Our target was a ketosteroid isomerase-related protein from Prauserella marina. Its binding site combined helices and neighboring loops, with hydrophobic side chains set among polar and charged ones.

Here is the target sequence: MGTETDNLALARRALSHLDTKFSRRESNILQPLFDSFSEDAVFWVPCEPNTPRYGEPARGKQQIIDLFMSDPDFFEGVDIERPVEFIGDGDRIVATFALRYTIRRTGASYRGKEVALIMDFKDGQIVRMTEIQDMSAWSQAYPADAGMLAN

We began with this 93-residue minibinder: SEAVRRLVEEAVRGVGREAGFWALHRAIGALARESSAEVMDELIEALERAAERERNPRLRERLELLVDFAERMYDYLHGPSGREPSWLRRRRR

Predicted complex (target, then binder):
């Protein structure tokens, strides 16, 4: 009872960094998110398996942390465009929001990027997080066979 | 340290490929967790020197991003280094 009742509160804490304007370069605002994952958690962004960076899920808390810590190398100006909404059903909480950001490689800016984060809880920890979003902007900027940066 | 030297050599050789660039983030994360703050300082300095020597501006930018990532991992795992962040120094030039 208390664990399932608390999952919405845990999700709000885990995603509290979305309420700030701080760059993801400041790792301490992500600590509540990192603390929420179980050791065997999986983070997955559904996309084609050959998609650079996201084609394979991040497996385990360590890989998830490293993935999020790497975000500033690929995106800048990441910010939400509307308040995060939470939809709860005991062991599964969904957060929805819209992002704006610039992809560093291309300099292209995007807005109105709708995201759903599906969080599956067990024993008060996130064991799986699935990020649903349109991946076409990423795949266009980082094609599977982009090759080496020439000389 | 030998681990640092090999990682920097791999970075210089592989940072131009997308799979290589991502693999280097994983390697830096692993090294940060397995080594001391002193070893991470050595890594950061060696990556900075490699970026300074790189003449291709796109490859240099990627090496600079790896420096920045290593500094973020340092701060997360070992606490603030006391050094001015490399990205701030670059911004002033």
């Amino acid at each position: 009872m208390g664990t399932e009742t608390d999952n919405l509160a845990l999700a709000r804490r885990a995603l509290s960094h979305l309420d700030t304007k701080f760059s993801r370069r400041e790792s301490n605002i992500l600590q509540p998110l990192f603390d929420s994952f179980s050791e065997d958690a999986v983070f997955w962004v559904p996309c084609e398996p050959n998609t650079p960076r996201y084609g394979e899920p991040a497996r385990g808390k360590q890989q998830i942390i490293d993935l999020f810590m790497s975000d500033p190398d690929f995106f800048e100006g990441v910010d939400i465009e509307r308040p995060v909404e939470f939809i709860g059903d005991g062991d599964r909480i969904v957060a929805t929001f819209a992002l704006r950001y610039t992809i560093r490689r291309t300099g292209a800016s995007y807005r109105g990027k709708e995201v759903a984060l599906i969080m599956d809880f067990k024993d008060g920890q996130i064991v799986r997080m699935t990020e649903i979003q349109d991946m076409s902007a990423w795949s266009q900027a980082y094609p599977a066979d982009a090759g080496m940066l020439a000389n | 340290s030998e681990a640092v030297r090999r990682l920097v050599e791999e970075a210089v050789r592989g940072v131009g490929r997308e799979a290589g660039f991502w693999a280097l983030h994983r390697a830096i994360g692993a090294l940060a967790r397995e080594s001391s703050a002193e070893v991470m300082d050595e890594l950061i300095e060696a990556l900075e020197r490699a970026a300074e020597r790189e003449r291709n501006p796109r490859l240099r930018e990627r090496l600079e991003l790896l420096v920045d990532f290593a500094e973020r991992m340092y701060d997360y795992l070992h606490g603030p280094s006391g050094r001015e962040p490399s990205w701030l120094r670059r911004r002033r030039r």

Every structure and every verdict on binding here was predicted from a model of the interface, and none was measured.

The binder initially met the site mainly through helices 2 and 4. All mutations were in the binder, and each mutant was compared with the parent sequence, meaning the best design up to that point.

## Mutant 1

L59->R + L65->F + F69->Y was predicted to weaken binding greatly. These helix 4 residues had rested against the target, L59 on L149, L65 on D73, and F69 on M69 and S70. Added charge or bulk may have spoiled that fit, but the mutant could not be placed reliably.

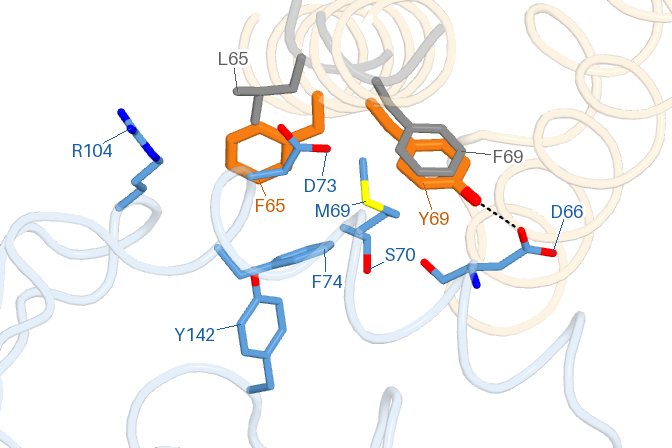
F69->Y and L65->F, with old side chains gray, new ones orange and target residues, including M69, S70 and D73, blue. Only one of the repeated predictions is pictured each time, with dashes for its possible hydrogen bonds; the text follows the consensus of the predictions, so the two can differ.

## Mutant 2

With F21->K + R26->Q + G29->H, predicted affinity decreased sharply. On helix 2, F21 had leaned on target F74, while R26 and G29 grazed target D66. Losing an aromatic pairing or crowding the glycine's space could have been responsible, though the new arrangement was uncertain.

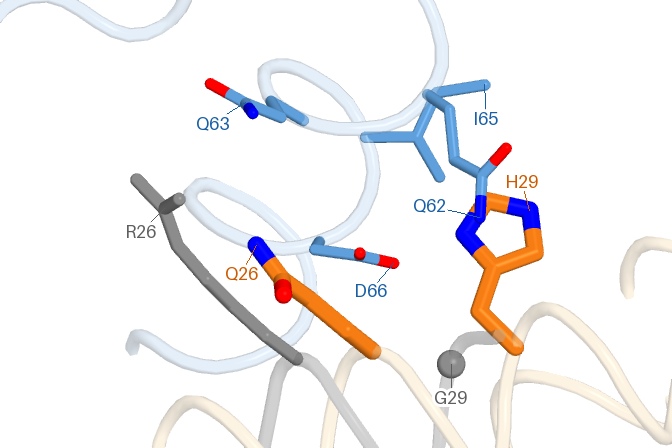
G29->H and R26->Q beside target Q62, Q63 and D66.

## Mutant 3

R72->K left predicted affinity about the same and was not kept. Lysine preserved this helix 4 position's salt bridge to target D73 and contact with target P72, but lost the hydrogen bond to the target's M69 backbone. Retaining the positive charge may have been enough.

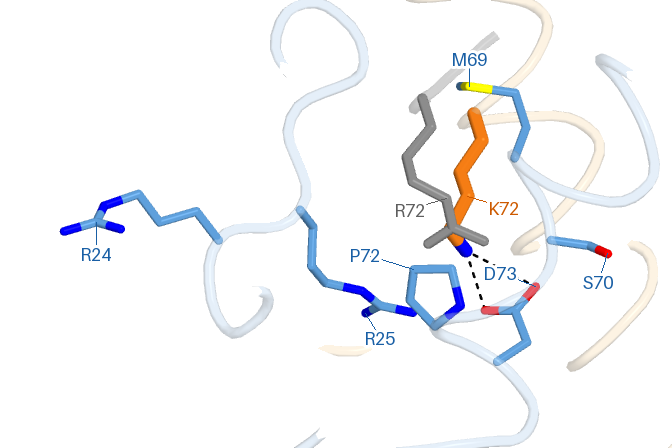
R72->K among target R25, M69, P72 and D73.

## Mutant 4

G16->Y + N56->M + F69->R + R72->Q was expected to reduce affinity severely. Loop residues G16 and N56 had met target L149 and N151. On helix 4, the mutations removed both the ring against target M69 and the charge paired with target D73. No dependable complex emerged to separate these effects.

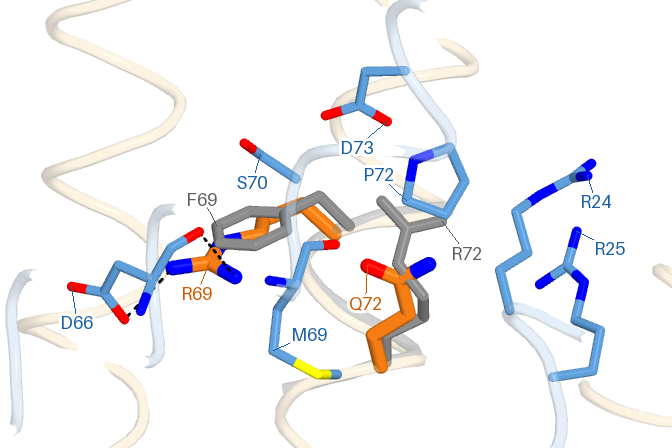
R72->Q and F69->R near target M69, S70 and D73.

## Mutant 5

For G16->W + D68->Y + Y76->Q, predicted affinity fell steeply. D68 had lacked a steady partner, but G16 had hydrogen-bonded to target L149, backbone to backbone. Y76, on helix 4, had hydrogen-bonded to target Q31 and lain against target F34 and I65. Glutamine probably could not cover that hydrophobic patch, although the mutant's placement was unresolved.

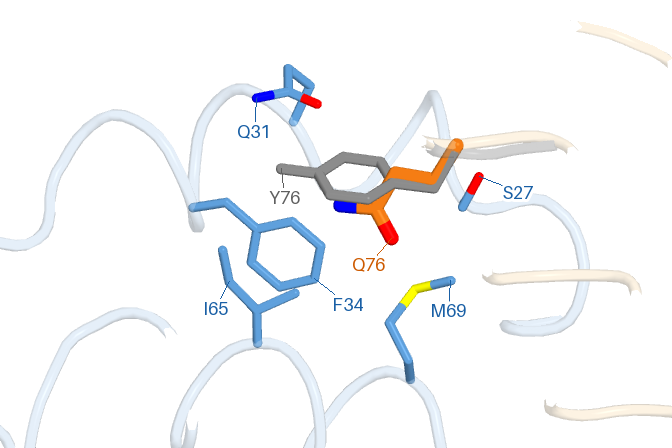
Y76->Q, overlaid on the parent's pose, with target Q31, F34 and I65.

## Mutant 6

R58->G made essentially no difference to predicted binding, so the parent sequence stayed. Both residues only brushed target L149, suggesting that this helix 4 side chain contributed little.

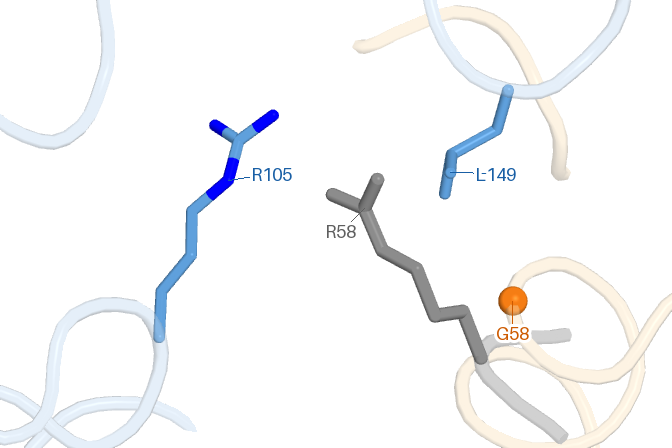
R58->G near target R105 and L149.

## Mutant 7

R17->D + W22->E + L77->Y was predicted to strengthen binding, and this became the parent sequence. Loop position 17 still touched target M148. On helix 2, W22 had contacted target R53 and L67, whereas E22 met R53 and F74. On helix 4, Y77 just reached target I65. An acid beside the target's arginine plausibly helped, but no mutation was tested alone.

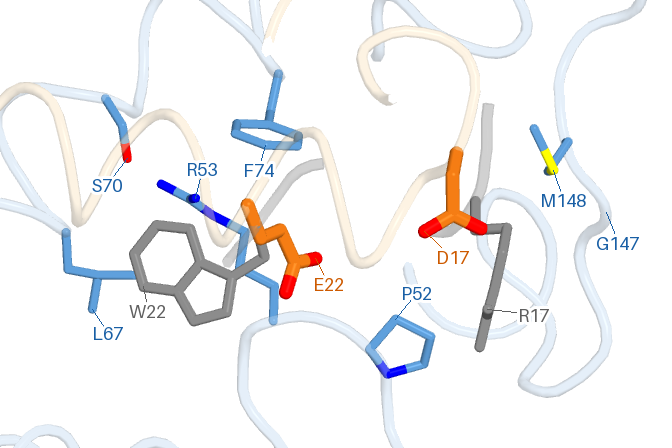
W22->E and R17->D with target R53, F74 and M148.

## Mutant 8

F21->K + H25->F + R26->E + G29->Y brought a large decrease in predicted affinity. F21 and H25 had both lain against target D73 and F74, and phenylalanine could not replace histidine's hydrogen bond to D73. E26 might also have repelled target D66, but the modeled geometry was too uncertain to say.

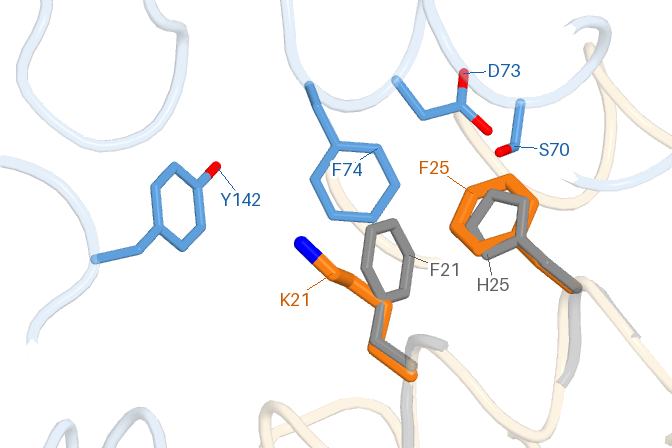
H25->F and F21->K, superimposed on the parent's pose, beside target D73 and F74.

## Mutant 9

G16->V + D68->P + D75->Q was expected to reduce affinity greatly. V16 lost the backbone hydrogen bond to target L149, and Q75 only skimmed target S27. Position 68 had no steady contact before or after, but proline, lacking a backbone hydrogen-bond donor, may have disrupted helix 4.

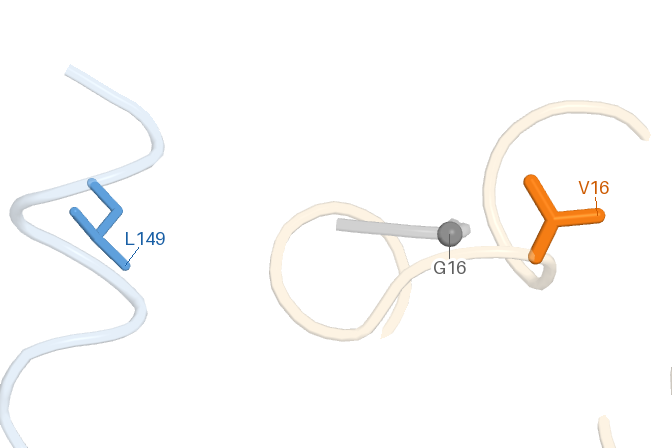
G16->V beside target L149.

## Mutant 10

With H25->N + L65->V + D68->N + R72->A, binding was predicted to weaken drastically. H25, L65 and R72 had surrounded target D73, supplying a hydrogen bond, packing and a salt bridge. Shortening them together probably dismantled that arrangement, though no trustworthy structure was obtained.

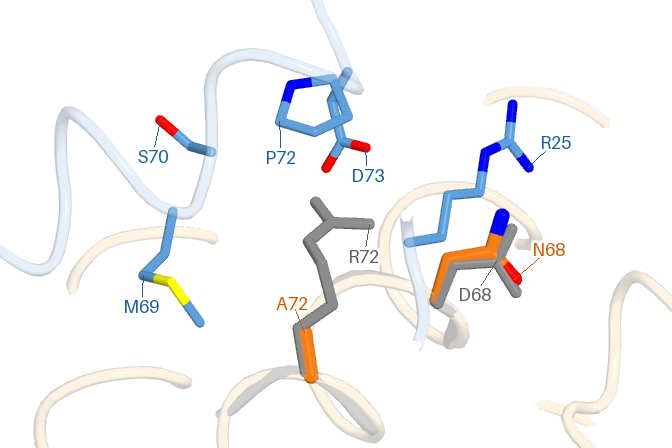
R72->A and D68->N, laid onto the parent's pose, near target R25, P72 and D73.

## Mutant 11

E9->D left predicted affinity roughly unchanged and was set aside. Neither acid on helix 1 steadily engaged the target. Elsewhere, binder W87 lost contact with target R25 at no apparent cost.

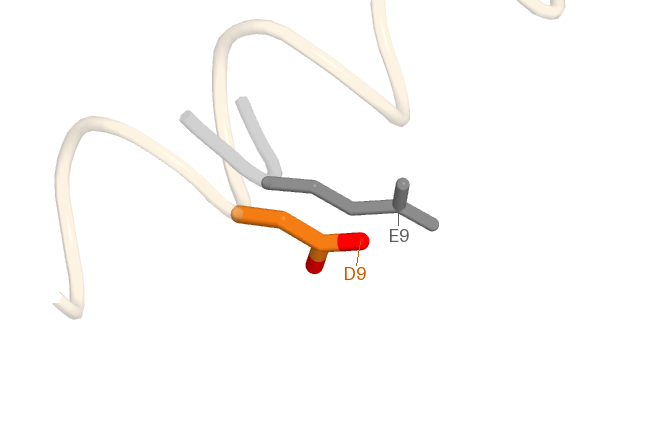
E9->D, with no target residue close enough to draw.

## Mutant 12

E18->D + R33->K + D75->W was predicted to weaken binding severely. On helix 2, E18 had touched target Y142, and R33 target Q62. The binder shifted, and none of the new residues held a steady contact. Both helix 2 mutations preserved charge, so reach may have mattered, although the bulky tryptophan could equally have been responsible.

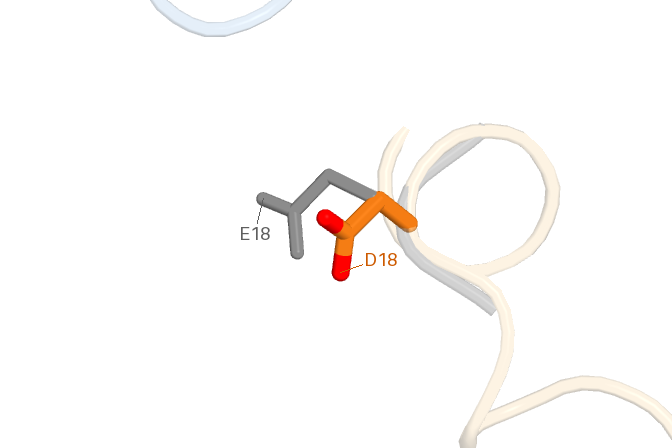
E18->D, with the old binder laid onto the new pose and no target residue near enough to draw.

## Mutant 13

After G16->H + D17->E + L65->F + Y76->I, predicted affinity dropped sharply. The mutations enlarged the loop residues facing target M148 and L149, added bulk beside target D73 and R104, and removed the hydroxyl available to target Q31. With the binder's position in doubt, the cause remained open.

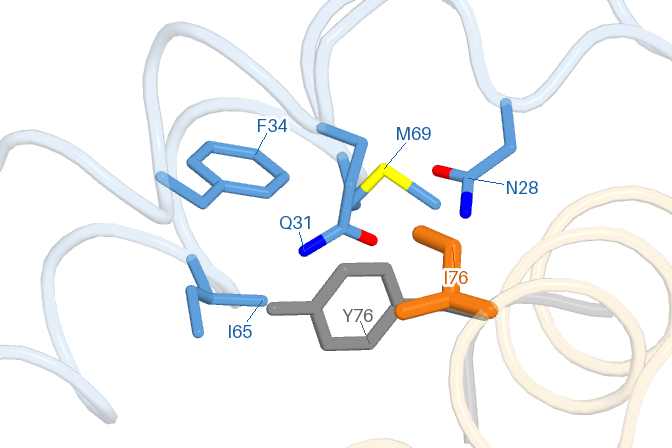
Y76->I, overlaid on the parent's pose, facing target Q31, F34 and I65.

## Mutant 14

F69->Q alone was expected to reduce affinity greatly. Glutamine still touched target S70 but lost target M69, while binder F21 and L65 lost contact with target D73 and R104, respectively. Methionine packs well against aromatic rings, and a polar amide was probably a poor substitute.

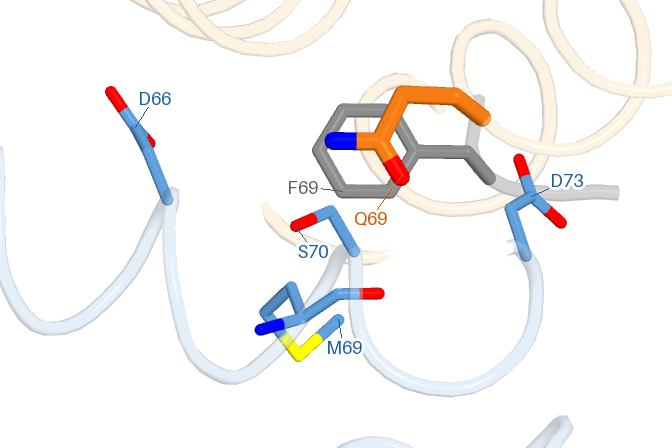
F69->Q beside target M69 and S70.

## Mutant 15

R33->E decreased predicted affinity. Contact with target Q62 survived, and binder E22 even gained a salt bridge to target R53, so the contact changes did not explain the result. Repulsion was one possibility, since R33 had paired with target D66 in the starting design.

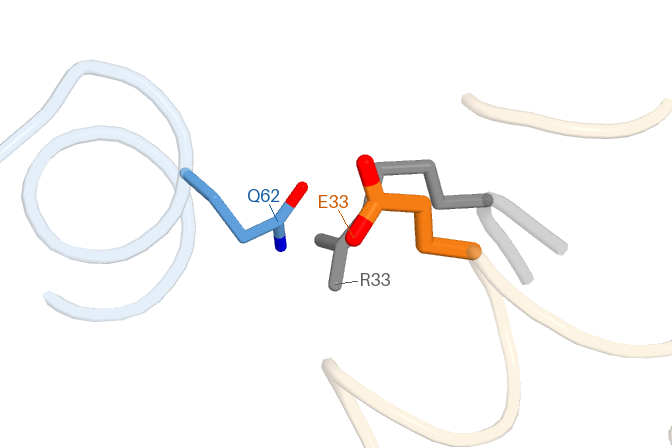
R33->E next to target Q62.

## Mutant 16

E18->P + R26->H + F69->I was predicted to weaken binding substantially. The original residues had met target Y142, D66 (faintly) and M69, respectively. Proline may have altered helix 2, and branched isoleucine may have fitted less well than a flat ring, but the complex could not be modeled with confidence.

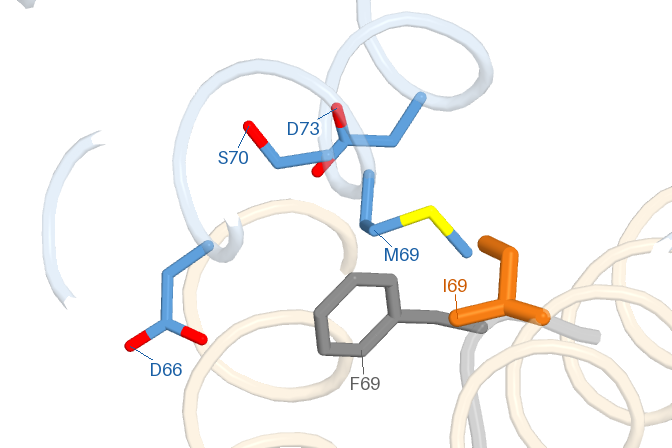
F69->I near target D66, M69 and S70.

## Mutant 17

E9->D + R55->E + D75->E + R91->A was expected to enhance affinity, and all four mutations entered the parent sequence. None of these positions had held a steady contact, but the longer E75 on helix 4 now hydrogen-bonded to target S27. Binder G16 and R62 meanwhile lost their contacts with target L149. The new bond or the more negative overall charge may have helped; neither was isolated.

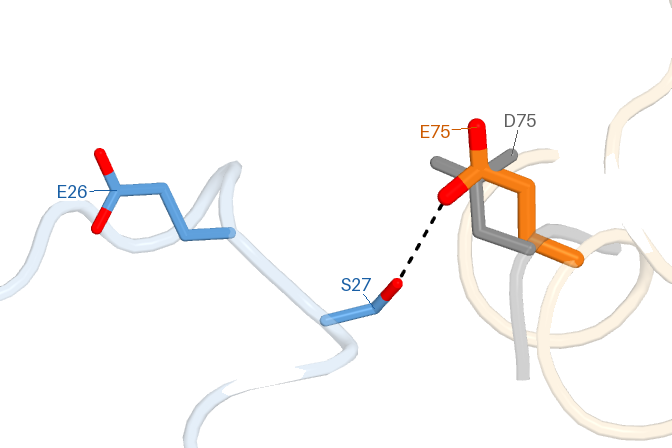
D75->E with target E26 and S27.

## Mutant 18

V67->A increased predicted affinity and was kept. Neither side chain steadily touched the target, but binder E61 gained a salt bridge to target R104. The smaller residue perhaps let helix 4 settle differently, an indirect effect.

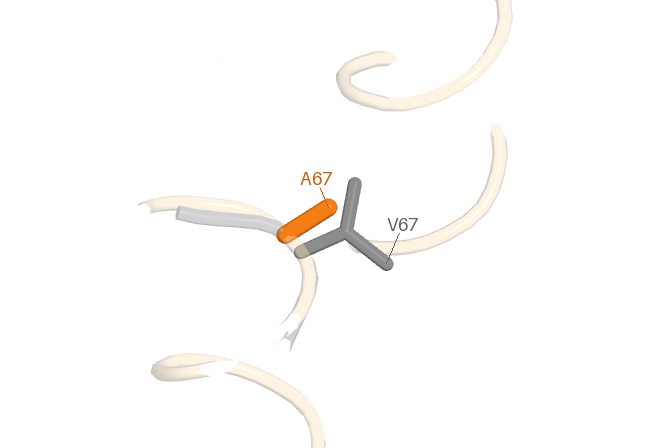
V67->A, with no target residue within drawing range.

## What the target favored

The best design was mutant 18, predicted to bind far more strongly than the start. It carried E9->D + R17->D + W22->E + R55->E + V67->A + D75->E + L77->Y + R91->A.

Here is its sequence: SEAVRRLVDEAVRGVGDEAGFEALHRAIGALARESSAEVMDELIEALERAAEREENPRLRERLELLADFAERMYEYYHGPSGREPSWLRRARR

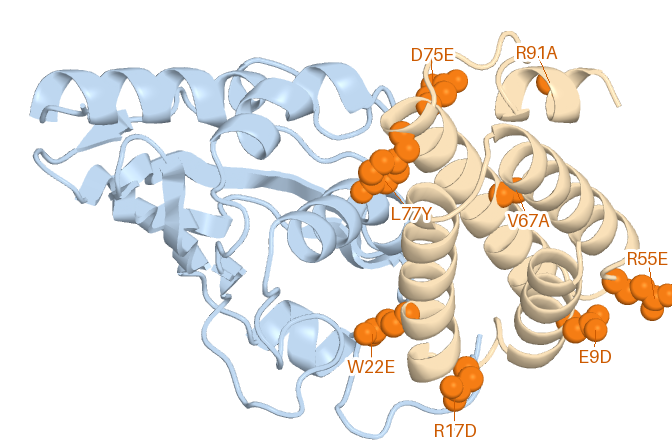
The final complex, with the target pale blue, the binder pale orange and side chains that differ from the start as orange spheres.

In this confidently modeled interface, binder G16 again bonded to target L149, and binder D68 paired with target R25, although the E75 bond to target S27 did not persist.

The predictions favored aromatic binder residues on the target's hydrophobic patches: most clearly F69 against M69 and, judging from combined mutations, F21 against F74 and Y76 against F34 and I65. Around target D73, they favored a hydrogen-bonding H25, leucine at 65 and a positive charge at 72, where lysine also served. They preferred arginine to glutamate at 33, near target D66, and the best design placed its acidic E18, E22 and E61 by target R105, R53 and R104.

The predictions argued against glutamine at 69 and, less directly, against replacing G16, shortening the residues around target D73 or putting proline into the contacting helices. They favored preserving the aromatic and polar center while adjusting the positions around it.